Client: My target is a DUF2007 domain-containing protein from Cyanobacteriota, possibly just one domain of it.

Target sequence: MDAEEMLRQQIAEQGEMISTNLLTELGNRAVAMGLIAGHGFHGGRYEILRQGEVMLLSPQEAQSYLQDLIAESEK

My starting minibinder, 72 residues long: MVRLKLKIVFEDEKGYLYVFFVFSDGIAQVTIFDPNGNEVRQMFFAFDGEFDDKEEAKEILLEIADEYIENN

In silico complex, binder last:
């Protein structure tokens, strides 16, 4: 056994935890509703994939965008 | 209740580590670590396919993740 393999296993286990913050929940809801293709952090920016386009937003901007998108869809 | 259906860990030839989670609500997550162990990207996306084979799921998930990396 080697330390490098153990480190990778530890990193993989950390990735098992799901963020439950509002931004992640809004993004996942938008995916489930078919409004966006994907979302997530890319460095310190939030990436949203919609209609074949990539948007890089601050977390605050992404939250507002997703809230508005979902609200408009439910009108 | 959302639960984890599948976990796949893959290391590419450059030492990047890909950790995929597939959840019961049709959402998949990929987290990518550089060779030094730093998280460089995390993405959630739709993945609601049925699969009999963990290797088949891995190939599909890697193809999706690769598309995201190439475009960014």
């Amino acid at each position: 056994m080697d330390a490098e393999e153990m480190l990778r296993q530890q990193i993989a286990e950390q990735g098992e935890m799901i963020s439950t913050n509002l931004l992640t929940e809004l993004g996942n809801r938008a995916v489930a509703m078919g409004l966006i293709a994907g979302h997530g952090f890319h460095g310190g920016r939030y990436e949203i994939l919609r209609q074949g386009e990539v948007m890089l937003l601050s977390p605050q901007e992404a939250q507002s965008y997703l809230q508005d998108l979902i609200a408009e869809s439910e009108k | 209740m959302v639960r984890l259906k599948l976990k796949i860990v893959f290391e590419d030839e450059k030492g990047y580590l890909y950790v995929f989670f597939v959840f019961s609500d049709g959402i998949a997550q990929v987290t990518i670590f550089d060779p030094n162990g730093n998280e460089v990207r995390q993405m959630f996306f739709a993945f609601d396919g049925e699969f009999d084979d963990k290797e088949e799921a891995k190939e599909i998930l890697l193809e999706i993740a690769d598309e995201y990396i190439e475009n960014n």

Where is the site?

Consultant: It centres on the target's strand from A37 to H42, with E47 and L49 nearby and T24, N28 and V31 on a helix. The binder's fourth strand pairs with that strand through backbone hydrogen bonds. Every structure and binding outcome here is predicted, not measured.

Client: Can you tell me whether V9I+N72L in the binder improves or worsens binding?

Consultant: Neither; it is predicted to be neutral. Loop residue N72 only grazes target E47 and V54, while leucine rests against both and H42. Position 9 loses its faint touch on target A12. The added packing brings no evident benefit, so the starting design stays.

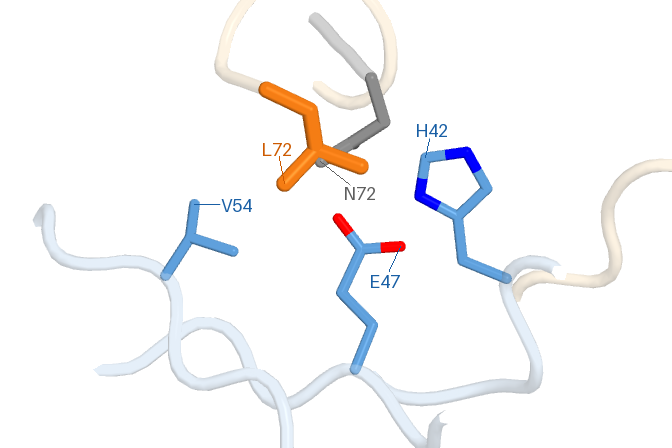
N72L beside target H42, E47 and V54, with the old side chain gray, the new one orange and target residues blue. In every panel, a dashed line is a polar contact in that particular model; the discussion ignores those that don't recur across predictions.

Client: Should I expect E11Q+M43D to boost binding?

Consultant: No, expect a steep decline, with no reliable pose. Binder E11 originally forms a salt bridge with target R8, and M43, on the fourth strand, lies against target H39, G40, E47 and L49. Aspartate probably sacrifices packing and repels E47, though either substitution could contribute.

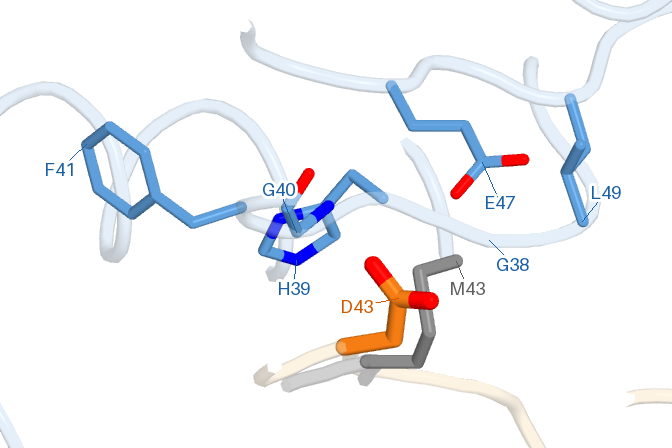
M43D, overlaid on the earlier pose, with target H39, G40, E47 and L49.

Client: Is L17W+R41Y+F44S+F45Y favourable or unfavourable for binding?

Consultant: Strongly unfavourable in the prediction, which cannot place the mutant confidently. Beforehand, binder L17 touches target I11, binder R41 pairs with target E47, and binder F44 covers target T24 and H39; F45 makes only glancing contact. Losing the arginine's charge and the F44 ring plausibly hurts.

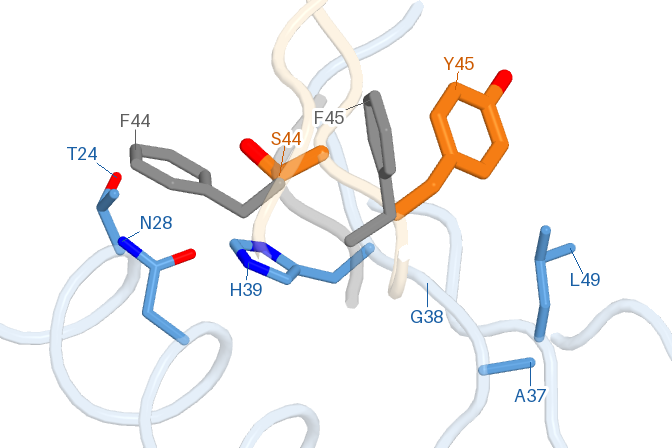
F44S+F45Y with target T24, N28, A37, G38, H39 and L49.

Client: Does K5M+F21D+Q42N+I69F improve or worsen binding?

Consultant: It improves predicted binding and becomes the best design so far. In a binder loop, F69 reaches target L49, where isoleucine has no lasting contact. N42 keeps the backbone bond to target F41, and position 5 stays off the interface. The pose shifts: binder V40 gains a backbone bond to target G43, while binder positions 21 and 23 release target G15, E16 and I18. Longer strand pairing and the new hydrophobic contact may outweigh those losses, but no single substitution can take the credit.

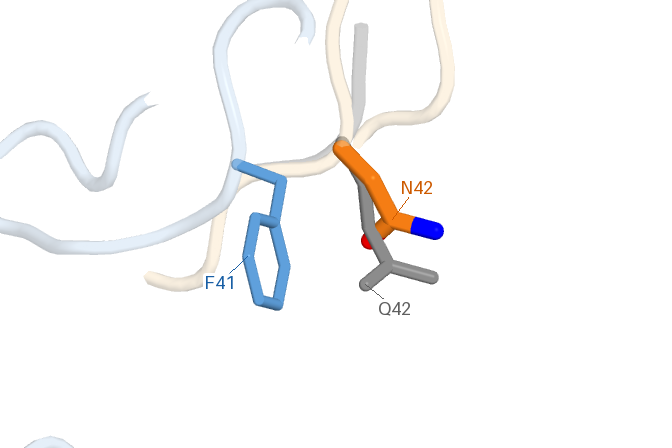
Q42N beside target F41.

Client: On that new background, should I expect a boost from M43N+F44Y+F45L+Y68V?

Consultant: No, expect a decline. Binder N43 hydrogen-bonds to target E47 but lets go of L49. Y44 preserves the phenylalanine's contacts, L45 remains marginal, and V68, on the binder's helix, keeps target L49 but loses A37. Reduced hydrophobic packing may cost more than is recovered by a new backbone bond from binder A46 to target A37.

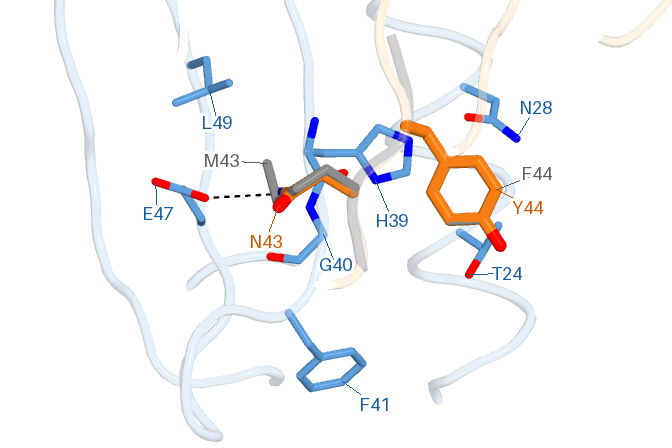
M43N+F44Y with target T24, H39, G40, E47 and L49.

Client: Would you call R41L+M43E+F44Y+F45P favourable or unfavourable?

Consultant: Very unfavourable as modelled, with no dependable pose. Leucine cannot keep the salt bridge to target E47, glutamate brings a like charge near it, and proline may distort the binder's pairing strand. Their separate effects are unknown.

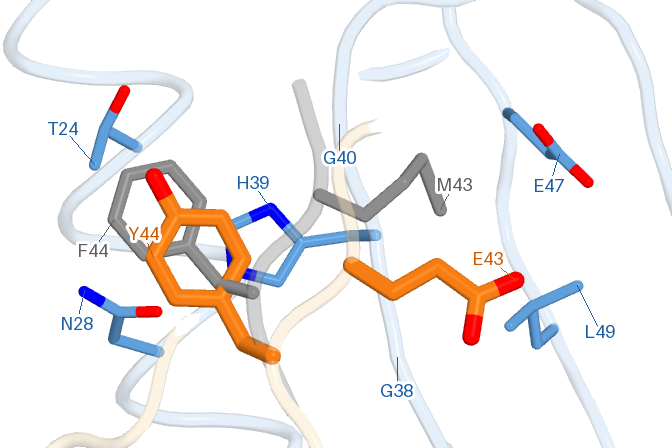
M43E+F44Y, overlaid on the earlier pose, with target T24, H39, G40 and E47.

Client: Can you tell me whether N42D+N72Q helps or harms binding?

Consultant: It is predicted to harm it. Binder D42 retains the backbone pairing with target F41 and adds another hydrogen bond to that backbone. However, position 72 stops brushing target H42, and binder I27 loses target N28. These small changes don't clearly explain the decline.

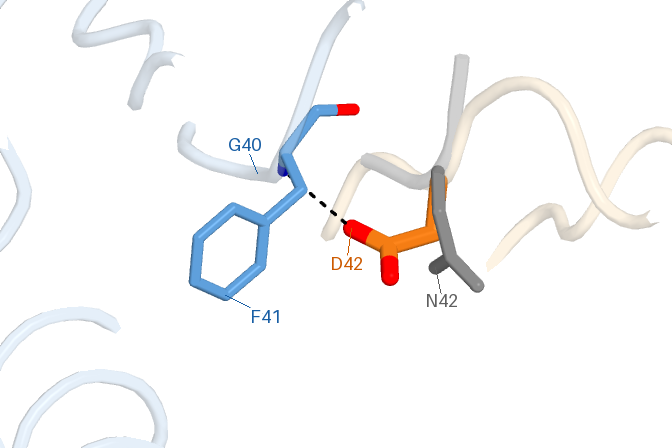
N42D beside target G40 and F41.

Client: Should I expect M1S+E50D to boost binding?

Consultant: Yes, a boost is predicted, and both substitutions carry forward. Neither binder loop position holds a contact with the target before or after, so the interface offers no explanation.

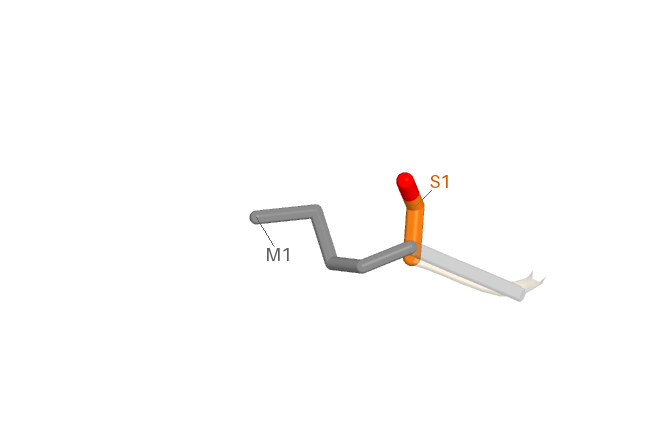
M1S, with no target residue close enough to draw.

Client: Is V9I+N42H+D48E+E59K favourable or unfavourable?

Consultant: Neither; it looks neutral in the prediction and is not kept. Histidine at binder position 42 makes the same backbone bond to target F41, as suits a contact that needs no particular side chain. The other substituted positions stay off the interface, and a new hydrogen bond between binder N72 and target H42 brings no apparent gain.

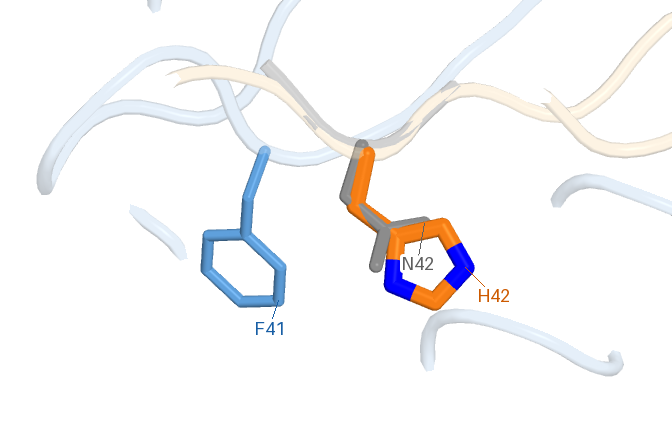
N42H beside target F41.

Client: Does D21N+I27F+M43F+D48K improve or worsen binding?

Consultant: Neither; computed binding is about the same, so the best design so far stands. On the binder's third strand, F27 meets target N28 and V31 just as isoleucine does. Binder F43 keeps target H39 and E47 and trades G40 for G38, while positions 21 and 48 remain out of contact. Both packing sites seem to have room for an aromatic ring.

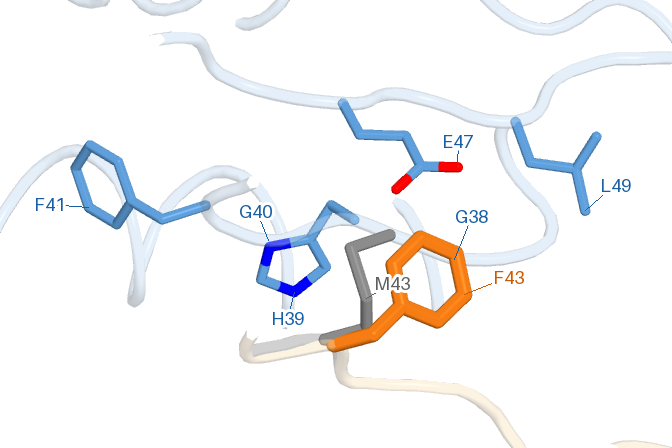
M43F with target G38, H39, G40 and E47.

Client: Should I expect a boost from Y68L+E70P?

Consultant: Yes, a gain is expected, making this the best design so far. Like the tyrosine, binder L68 leans on target L49, and loop position 70 remains clear of the target. Elsewhere, binder F44 picks up target N28. Leucine may fit better, or proline may stiffen the loop; this mutant cannot distinguish the two.

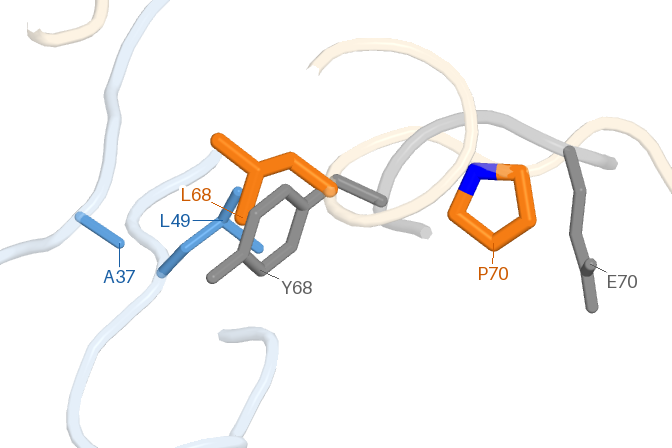
Y68L+E70P with target A37 and L49.

Client: Tell me whether L68Y+F69L is favourable or unfavourable.

Consultant: Unfavourable, by prediction. The restored tyrosine touches target A37 and L49, but binder position 69 loses L49, and binder F44 loses target N28. Extra packing by binder M43 and F45 does not compensate. The pairing of L68 with F69 appears to suit this hydrophobic patch better.

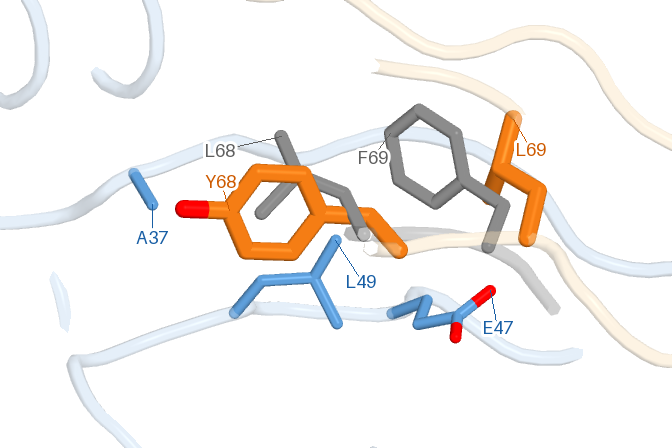
L68Y+F69L with target A37, E47 and L49.

Client: Does R41L+M43K+F44L+L68M improve or worsen binding?

Consultant: It worsens predicted binding greatly, leaving no trustworthy pose. The binder gives up R41's bonds to target H42 and E47, and F44's ring against target T24, N28 and H39, while its contact with target L49 is also altered. Lysine at 43 might seem a partner for E47, but it does not rescue this combination.

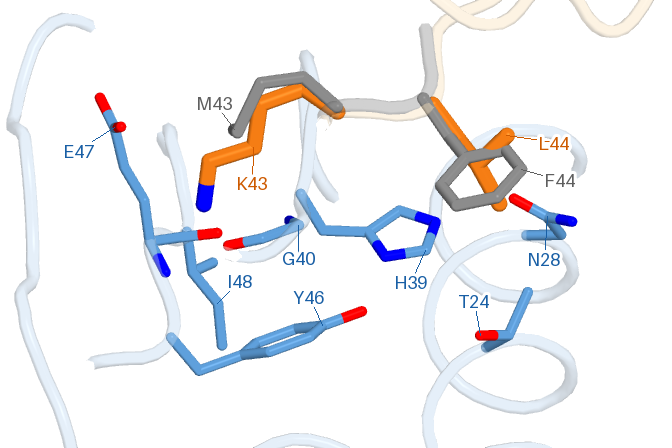
M43K+F44L, overlaid on the earlier pose, with target T24, N28, H39, G40 and E47.

Client: Should I expect L17V+N72Q to boost binding?

Consultant: No, expect no change, and neither is kept. In this pose, binder positions 17, on the second strand, and 72 lack stable target contacts with either side chain. That hints that N42D drives the decline of N42D+N72Q, although the backgrounds differ.

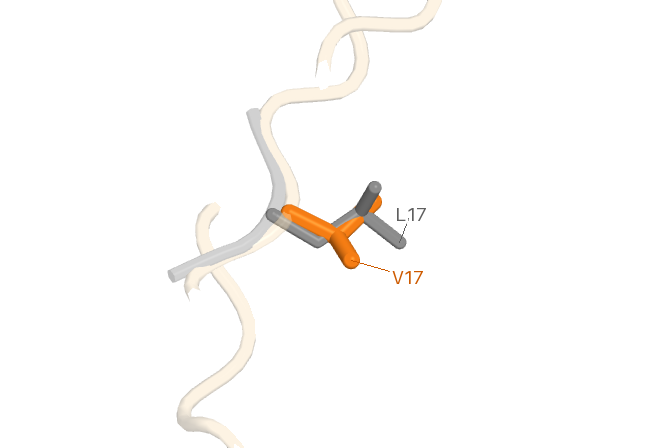
L17V, with no target residue close enough to draw.

Client: Is R41H+M43V favourable or unfavourable?

Consultant: Highly unfavourable, as modelled. Histidine only skims target H42 and E47, losing arginine's hydrogen bond and salt bridge. Valine contacts target G38, H39 and L49 but leaves G40 and E47. The backbone pairings with target F41 and G43 also disappear, suggesting that the longer side chains help hold the strands together.

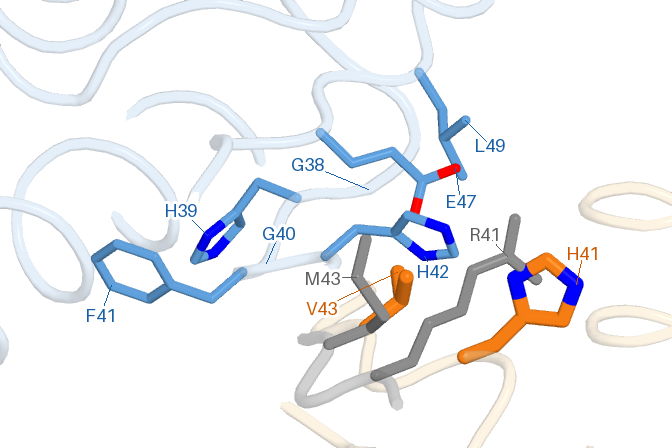
R41H+M43V with target G38, H39, G40, H42, E47 and L49.

Client: Can you tell me whether M43I+L68A improves or worsens binding?

Consultant: It worsens it sharply in the prediction. Isoleucine keeps methionine's partners and adds target G38, but alanine no longer reaches target L49, and binder R41 loses its hydrogen bond to target H42. The cause could be lost helix packing, branching near the backbone at 43, or both.

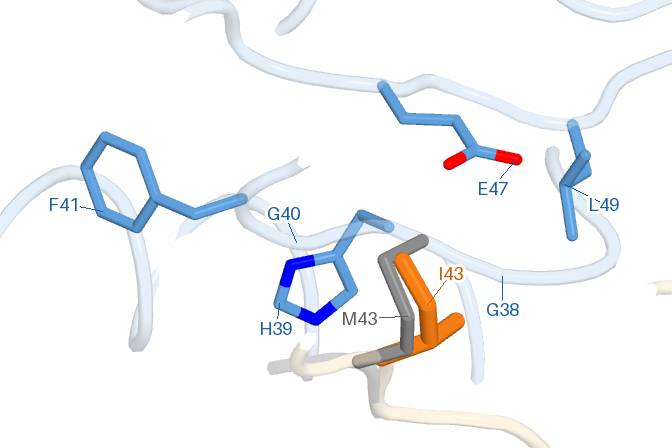
M43I with target G38, H39, G40 and E47.

Client: Which design is best overall?

Consultant: The one carrying M1S+K5M+F21D+Q42N+E50D+Y68L+I69F+E70P. It is predicted to bind far better than the start, with a confidently modelled interface.

Its sequence: SVRLMLKIVFEDEKGYLYVFDVFSDGIAQVTIFDPNGNEVRNMFFAFDGDFDDKEEAKEILLEIADELFPNN

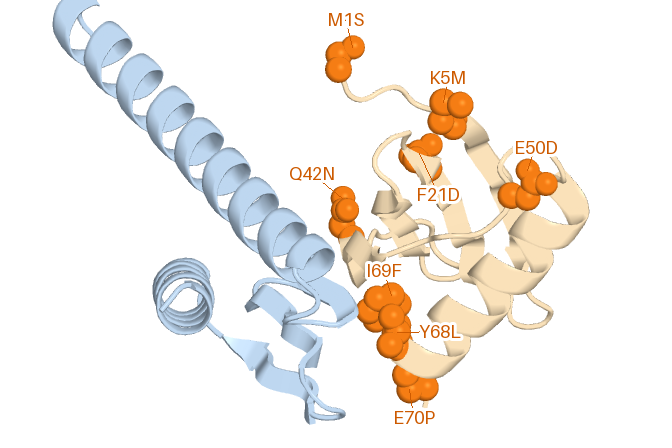
The whole final complex, with the target pale blue, the binder pale orange and side chains that differ from the start as orange spheres.

Client: What does this target want from a binder?

Consultant: The predictions favour a strand whose positions 40, 42 and 44 pair with the backbone of target G43, F41 and H39. Along it, they favour arginine at 41 for target H42 and E47, an uncharged residue such as asparagine or histidine at 42, methionine or phenylalanine at 43, and phenylalanine at 44 against target T24, N28 and H39. Hydrophobic side chains flank that strand: isoleucine or phenylalanine at binder 27 for target N28 and V31, and binder L68 with F69 for target L49.

They disfavour mutants that replace R41, put charged, polar or beta-branched residues at 43, remove the ring at 44 or 69, or shrink 68 to valine or alanine. Each of those changes comes alongside others, so treat the individual preferences as inferences.